# Redesigning a nanobody against a Pseudomonas phage tail protein

A methionine on a helix of the target, a phage tail protein from Pseudomonas, offers its flexible, sulfur-containing side chain to the nanobody studied here. Every structure and every change in binding below comes from computation, and none was measured.

Target sequence: MSIFFAASTSGFYSEEIHGGAIPDDAVEITAEEHAALLSGQASGKLIARGADGRPALVDPLPPTDEEMAAVAKMKCDQLLSIATLRIAPLQDAIDLDEATATELASLKAWRQYRVAVNRVPEQQGYPGTIDWPRQPGDPQ

Starting nanobody: EVQLVESGGGQVETGGSLRLSCQASGSDFSLYSMAWFRQRPGKEREFVATIQAIGGSTTYGSSVKGRFTISRDNAKSTVYLQMNSLKPEDTAVYYCYALSLSSESWGQGTQVTVSS

Computed backbone of the complex, before any changes:
């Protein structure tokens, strides 16, 4: 499979996915080059235009407060969704008069967690320093 | 962890449309909430759109709501951004972002240029 990098867009392309939409300035890179770039990206490097229009690894710029807030909100929303899924069947067991003592304790813990996650934006260090609530069931 | 490959950027006239793609490789894509961010010239990176892993609910930045649509195809491990009614102020580098409970990843960005 051929992989291409286009300096004009800083994007990677393949014929399978992009076909004729590959930019005219695209250069083919080897599978080894592509794997090395992905490995560097996984270790925290950024892929950028290098000399001759080929991709290169560079150090990332530090995130801004607005970027950190947007990422933090996305994480909050994800954690709220998970808590809601955990709570629903526990609440059903209570509503049906079938809840066990373990289920009652779990419901309380998950509801406390959901409240704490919803309050993350109110923390003094937000968004730069966040004390993430501990999920129920994690080791103490 | 996932690696993200963005594509579909380019130059388009005002009022035109583009579709950005971001293909993920690595872990189970269906566990990731996906987002698009952008950085306009001289501005800080800002939120554009997100689609949650659980339930697939979407949220949009106010400047793009009604014009942009985020969607995902779990079978292809791909998230899309359909951009319609493009304006010059939509000119930016667009970044794909993936978040799971244990990891986060950014793509390298793709340039979108909207000419008047």
């Amino acid at each position: 499979m051929s992989i291409f990098f286009a300096a004009s867009t800083s994007g990677f392309y393949s014929e399978e996915i992009h076909g004729g939409a590959i930019p005219d300035d695209a250069v083919e890179i080897t599978a080894e080059e592509h794997a090395a770039l992905l490995s560097g990206q996984a270790s925290g490097k950024l892929i950028a235009r290098g000399a001759d229009g080929r991709p290169a690894l560079v150090d990332p710029l530090p995130p801004t407060d607005e970027e950190m807030a947007a990422v933090a909100k996305m994480k909050c929303d994800q954690l709220l969704s998970i808590a809601t899924l955990r709570i629903a069947p526990l609440q059903d067991a209570i509503d049906l008069d079938e809840a066990t003592a373990t289920e009652l304790a779990s419901l309380k813990a998950w509801r406390q967690y959901r409240v704490a996650v919803n309050r993350v934006p109110e923390q003094q260090g937000y968004p730069g320093t966040i004390d993430w609530p501990r999920q129920p069931g994690d080791p103490q | 962890e996932v690696q993200l490959v963005e594509s579909g950027g380019g130059q388009v006239e005002t009022g035109g449309s583009l579709r950005l793609s971001c293909q993920a490789s690595g872990s189970d894509f269906s566990l990731y909430s996906m987002a698009w961010f952008r950085q306009r010239p001289g501005k800080e990176r800002e939120f554009v759109a997100t689609i949650q892993a659980i339930g697939g609910s979407t949220t949009y930045g106010s400047s793009v709501k009604g014009r942009f649509t985020i969607s995902r195809d779990n079978a292809k491990s791909t998230v899309y951004l359909q951009m319609n009614s493009l304006k010059p102020e939509d000119t930016a580098v667009y970044y794909c972002y993936a978040l799971s409970l244990s990891s986060e990843s950014w793509g390298q960005g793709t340039q979108v240029t909207v000419s008047s």

Numbering is sequential along each chain, not by an antibody scheme, and residues belong to the nanobody unless marked as the target's.

At the start, target Met74 meets Ala35 from the first binding loop, CDR1, and Tyr97 and Leu99 from CDR3. Further along the helix, CDR2 sets Gln52 against target Asp77 and Ile54 against target Ser81, Ile82 and Leu85. In the other direction, framework Arg45 forms a salt bridge with target Glu67.

Each trial modifies the current lead, the best design so far, and is compared with it. Substitutions are carried forward only when they produce a new lead.

## Trial 1: Ile54→Val and Ser100→Asn

Q: What happens with valine at 54 in CDR2 and asparagine at 100 in CDR3?

A: Predicted binding is weaker. Ile54 rests on target Ser81, Ile82 and Leu85, while Ser100 only grazes target Gln78. The shorter valine may cover that largely nonpolar patch less well, but the variant cannot be placed reliably, and either substitution could be responsible.

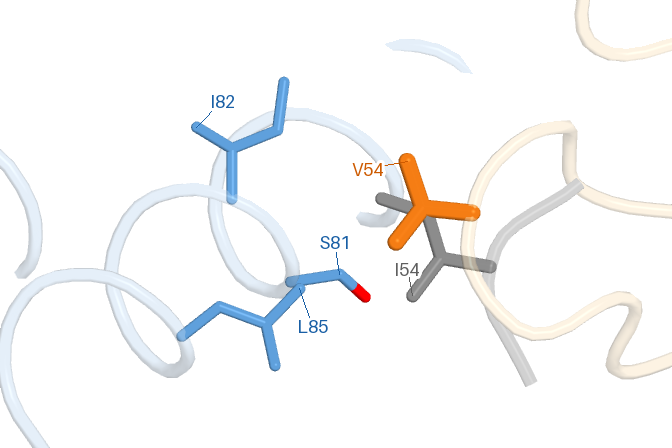
Ile54→Val beside target Ser81, Ile82 and Leu85, with the old side chain gray, the new one orange and target residues blue. The close-ups each come from a single predicted structure, whose polar contacts are dashed; the text follows the consensus of the predictions, so the two can differ.

## Trial 2: Gln52→Ser and Ile54→Val

Q: How does shortening both of these CDR2 side chains fare?

A: The calculation disfavors it. No dependable pose emerges, so it is only an inference that serine falls short of target Asp77, which Gln52 reaches. Val54 again accompanies a loss, though it is not tested alone.

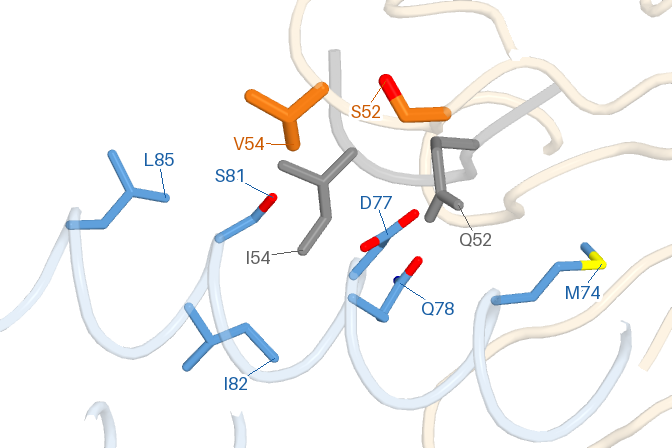
Gln52→Ser and Ile54→Val near target Asp77, Ser81, Ile82 and Leu85.

## Trial 3: Thr50→Arg

Q: What does a long, positive side chain do at 50 in CDR2?

A: It brings a predicted loss. Thr50 lightly touches target Met74. The arginine variant's placement is uncertain, but bulk and charge plausibly fit poorly beside that nonpolar side chain.

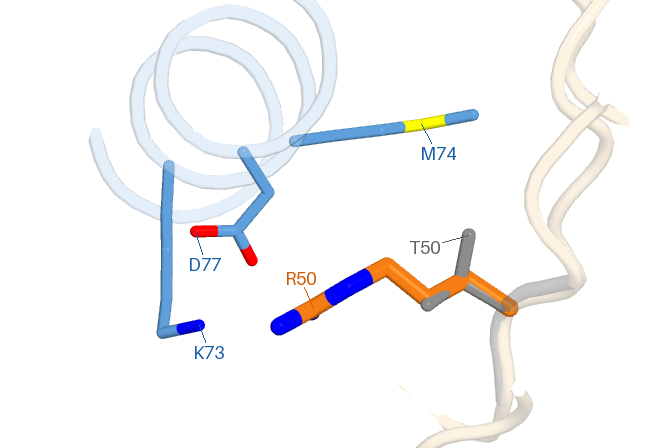
Thr50→Arg, overlaid on the earlier design's pose, with target Lys73, Met74 and Asp77.

## Trial 4: Tyr97→Phe

Q: What follows from removing the hydroxyl of this CDR3 ring?

A: The calculation favors it, and Phe97 enters the current lead. Both rings lie against target Val71 and Met74, so phenylalanine may keep the packing while avoiding the cost of burying a polar group. Elsewhere, Gln108 gains a contact with target Ile47, which could also contribute.

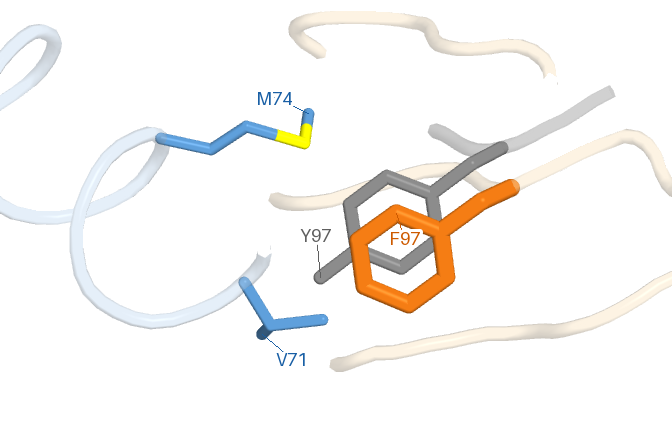
Tyr97→Phe beside target Val71 and Met74.

## Trial 5: Phe97→Tyr and Glu104→Asn

Q: What if the hydroxyl returns while CDR3 gives up a negative charge?

A: The result is a predicted loss. The ring still meets target Val71 and Met74, while Asn104 loses the faint contact that Glu104 has with that valine. Framework Glu44 is no longer near the like charge of target Glu66, which should help if anything. Given trial 4, the hydroxyl is the likelier cause.

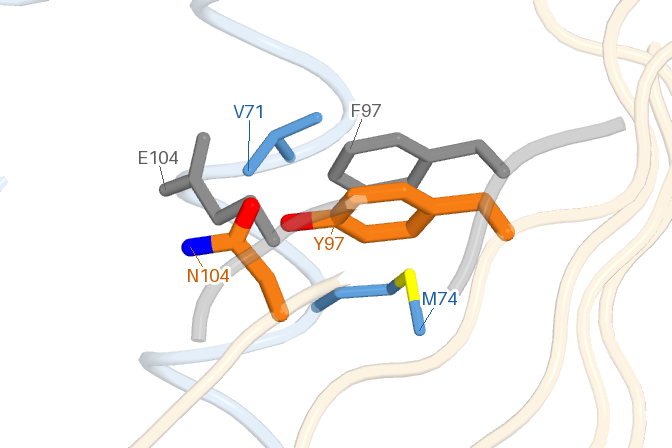
Phe97→Tyr and Glu104→Asn with target Val71 and Met74.

## Trial 6: Leu31→His and Gln52→Met

Q: How do histidine in CDR1 and methionine in CDR2 compare with the current lead?

A: They weaken predicted binding. In the current lead, Gln52 contacts target Asp77 and hydrogen-bonds to target Ser81. Met52 lies against target Asp77 and Gln78 but lacks the amide for that bond, a possible reason for the loss. Position 31 only brushes target Gln78 with either residue.

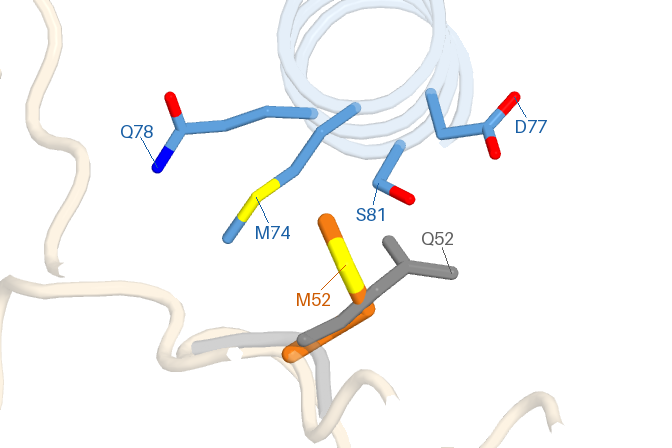
Gln52→Met among target Met74, Asp77, Gln78 and Ser81.

## Trial 7: Leu31→His and Ser33→Asn

Q: What if the same histidine is paired with asparagine at 33, also in CDR1?

A: Predicted binding is far weaker. Ser33 hydrogen-bonds to target Gln78, and the longer asparagine, though also polar, may not fit that geometry. The variant has no trustworthy pose to check this against, and His31 may share the blame.

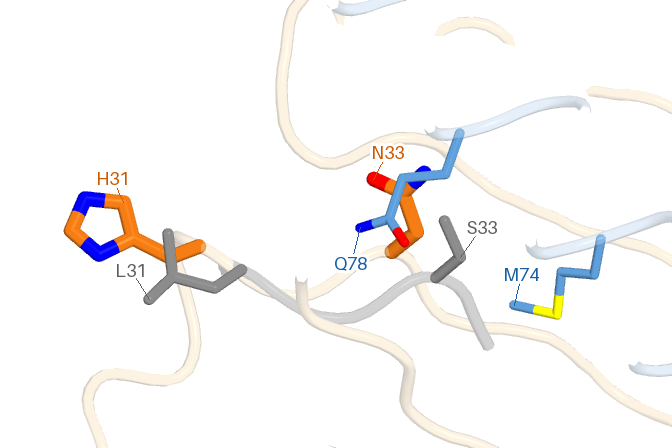
Leu31→His and Ser33→Asn near target Met74 and Gln78.

## Trial 8: Ile54→Phe and Ser100→Gly

Q: What comes of an aromatic ring in CDR2 and a glycine in CDR3?

A: The pair is disfavored by the calculation. Phe54 keeps target Ile82 but loses target Ser81 and Leu85, suggesting that a flat ring fits this patch less well than branched isoleucine. Gly100 still skims target Gln78, yet neighboring Leu101 leaves target Ile82, perhaps because glycine loosens the loop. A new hydrogen bond from Gln108 to the backbone of target Ser10 does not compensate.

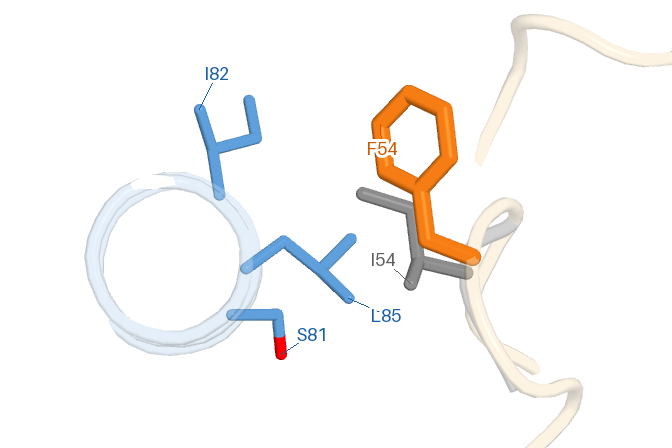
Ile54→Phe beside target Ser81, Ile82 and Leu85.

## Trial 9: Leu31→Arg and Gln52→Ser

Q: How does a longer, charged residue in CDR1 combine with a shorter one in CDR2?

A: Together they give a predicted loss. Arg31 gains a backbone hydrogen bond with target Gln78, but Ser33 loses its bond to that residue, and Ser52 gives up the glutamine's contacts with target Asp77 and Ser81. The new bond apparently does not repay these losses.

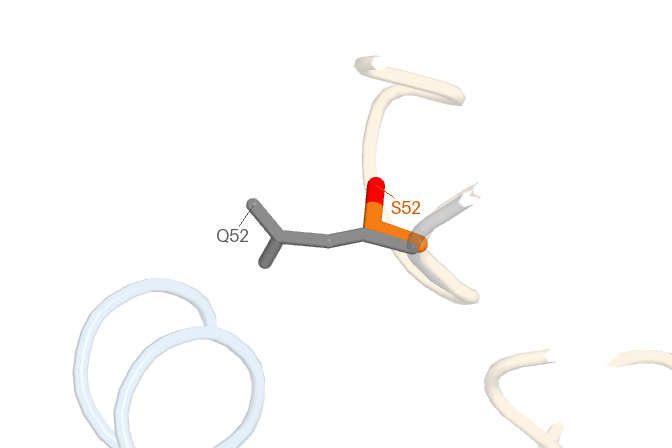
Gln52→Ser, with the old binder overlaid on the new pose and no target residue near enough to draw.

## Trial 10: Ile54→Thr and Leu99→Thr

Q: What happens when threonine replaces nonpolar residues in both CDR2 and CDR3?

A: A large predicted loss follows. Leu99 packs against target Met74 and Lys75 and makes a backbone hydrogen bond with target Gln78, while Ile54 covers the patch around target Ile82. Smaller, more polar threonines probably erode both areas of packing, although the variant cannot be positioned with confidence.

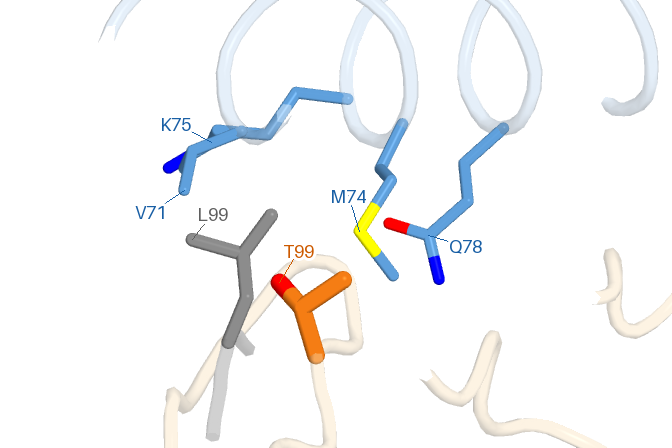
Leu99→Thr with target Val71, Met74, Lys75 and Gln78.

## Trial 11: Thr50→Arg

Q: How does arginine at 50 fare now that Phe97 is present?

A: Predicted binding is again weaker. This time there is a pose, in which Arg50 presses against target Met74 where threonine hardly reaches. The added contact does not explain the loss, which may reflect the cost of partly burying a charge.

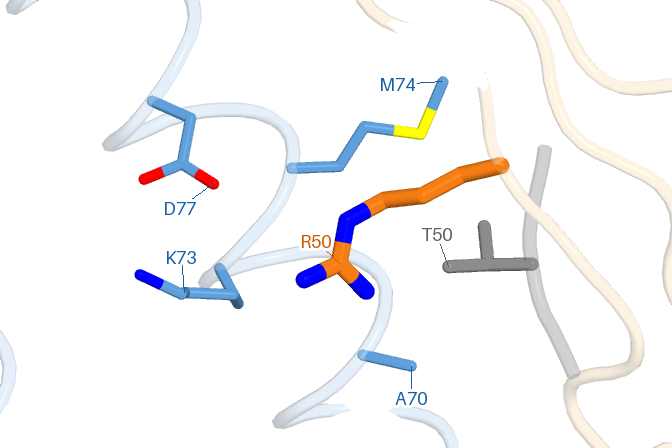
Thr50→Arg among target Ala70, Lys73, Met74 and Asp77.

## Trial 12: Leu101→Ile and Glu104→Ser

Q: What is the effect of moving a side-chain branch and removing a charge in CDR3?

A: It is a predicted gain, and both substitutions join the current lead. Ile101 keeps the contact with target Ile82 and adds a backbone hydrogen bond with target Gln78, while Ser104 loses the glutamate's marginal touch on target Val71. Branching nearer the backbone may steady the loop for that bond, but neither substitution is isolated.

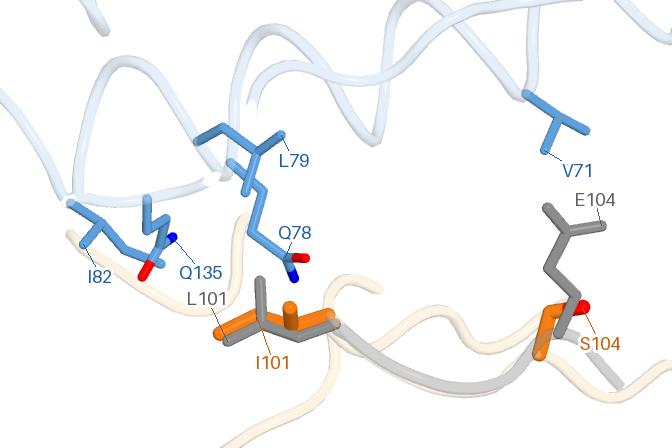
Leu101→Ile and Glu104→Ser with target Val71, Gln78, Leu79 and Ile82.

## Trial 13: Ala35→Glu

Q: What does glutamate do at the end of CDR1?

A: The calculation strongly disfavors it. Alanine's methyl group sits against target Met74. No reliable pose is found for the variant, but glutamate probably crowds this nonpolar contact and brings a charge into it.

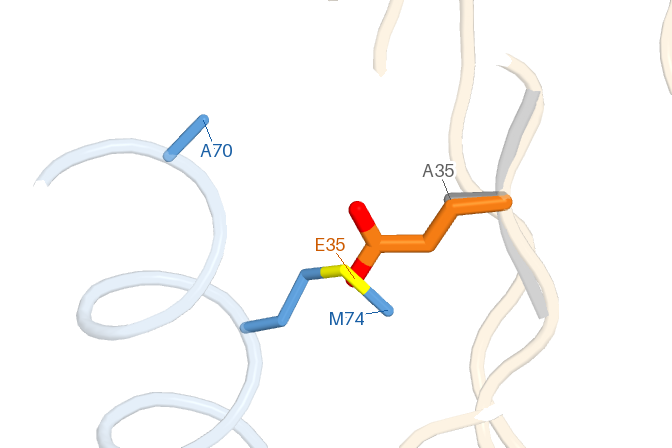
Ala35→Glu, overlaid on the earlier design's pose, with target Ala70 and Met74.

## Trial 14: Ala35→Tyr and Thr50→Leu

Q: What about larger but uncharged residues at 35 and 50?

A: Predicted binding becomes much weaker. Ala35 and, more loosely, Thr50 both border target Met74, so enlarging them may leave the methionine no room. This suggests that size matters as well as charge, though the variant's arrangement is unresolved.

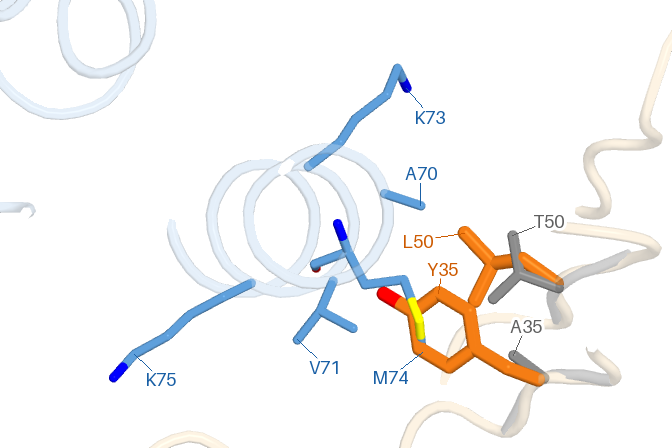
Ala35→Tyr and Thr50→Leu, overlaid on the earlier design's pose, near target Ala70, Val71 and Met74.

## Trial 15: Ser100→Pro and Ser105→Trp

Q: How does CDR3 respond to a proline and a tryptophan?

A: The predicted loss is large. Pro100, like serine, scarcely meets target Gln78, and Trp105 adds only a glancing contact with target Ala42. Meanwhile Ile101 loses both its backbone bond with target Gln78 and its packing against target Ile82. Proline's constrained backbone may distort the loop, though the bulky tryptophan could too.

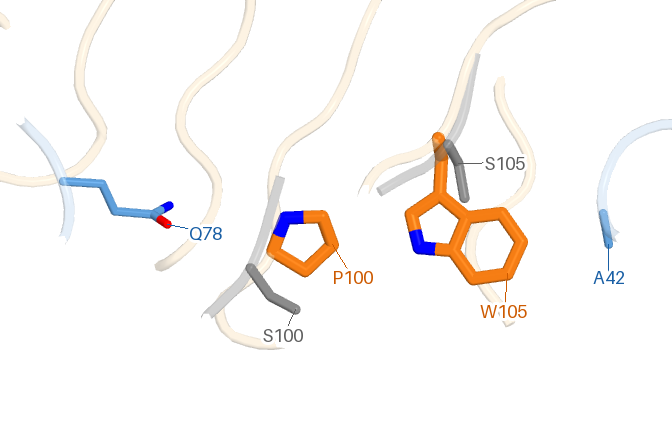
Ser100→Pro and Ser105→Trp with target Ala42 and Gln78.

## Trial 16: Ser33→Lys and Leu99→Val

Q: What results from lengthening 33 in CDR1 while shortening 99 in CDR3?

A: This pair is heavily disfavored by the calculation. Both original residues hydrogen-bond with target Gln78. Lysine may be too long to replace serine there, and valine may not span target Met74 and Lys75 as leucine does. Without a credible pose, both explanations remain tentative.

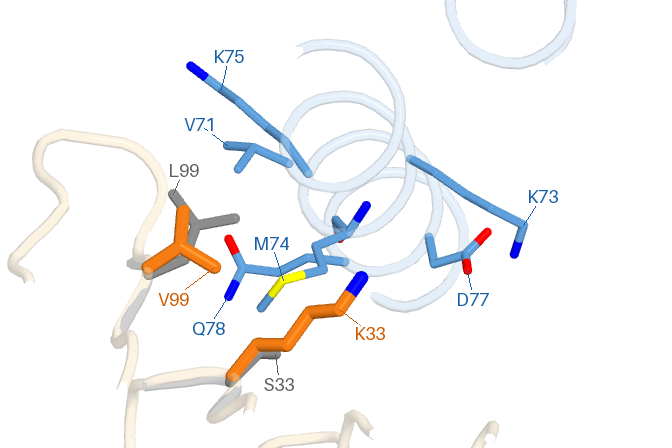
Ser33→Lys and Leu99→Val, overlaid on the earlier design's pose, near target Met74, Lys75 and Gln78.

## Trial 17: Thr50→Ser and Ser100→Tyr

Q: What if 50 in CDR2 shrinks while 100 in CDR3 grows?

A: Predicted binding is stronger, and both substitutions are kept. Ser50 packs against target Met74 more fully than threonine, and framework Phe37 gains contact with target Glu67. Tyr100, like serine, only grazes target Gln78. Dropping a methyl group may let the helix settle closer, but the credit cannot be divided between the two.

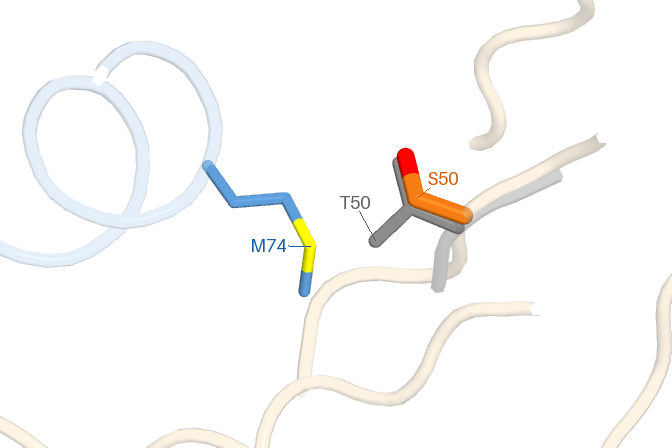
Thr50→Ser beside target Met74.

## The design with Thr50→Ser, Tyr97→Phe, Ser100→Tyr, Leu101→Ile and Glu104→Ser

The overall best design combines the substitutions of trials 4, 12 and 17. Its predicted binding is far stronger than the starting nanobody's, and its interface is modelled with moderate confidence.

Final nanobody: EVQLVESGGGQVETGGSLRLSCQASGSDFSLYSMAWFRQRPGKEREFVASIQAIGGSTTYGSSVKGRFTISRDNAKSTVYLQMNSLKPEDTAVYYCFALYISSSSWGQGTQVTVSS

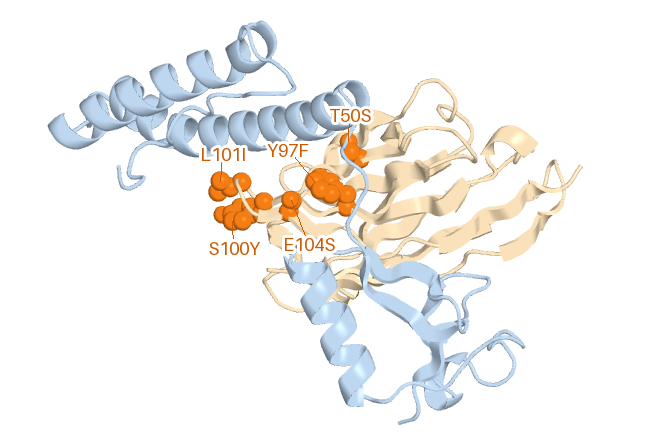
The whole final complex, with the target pale blue, the nanobody pale orange and side chains that differ from the start as orange spheres.

## What this target wants from a binder

The predictions favor a close, uncharged fit around target Met74, with small residues at 35 and 50 and nonpolar Phe97 and Leu99. Along the helix, they favor branched Ile54 and Ile101 against target Ile82, and glutamine at 52 reaching target Asp77.

Target Gln78 is the modelled polar anchor, hydrogen-bonding with Ser33 and through backbone bonds with Leu99 and Ile101. In the final design, Ile101 also makes a backbone bond with target Lys75. The framework contacts, untested by substitution, include Phe37 and Phe47 on target Ala70 and the salt bridge from Arg45 to target Glu67.

The predictions argue against bulk or charge at 35 and 50 and a ring hydroxyl at 97. With less certainty, because the substitutions come in pairs, they also disfavor longer residues at 33, shorter ones at 52, 54 and 99, a ring at 54, and glycine or proline at 100.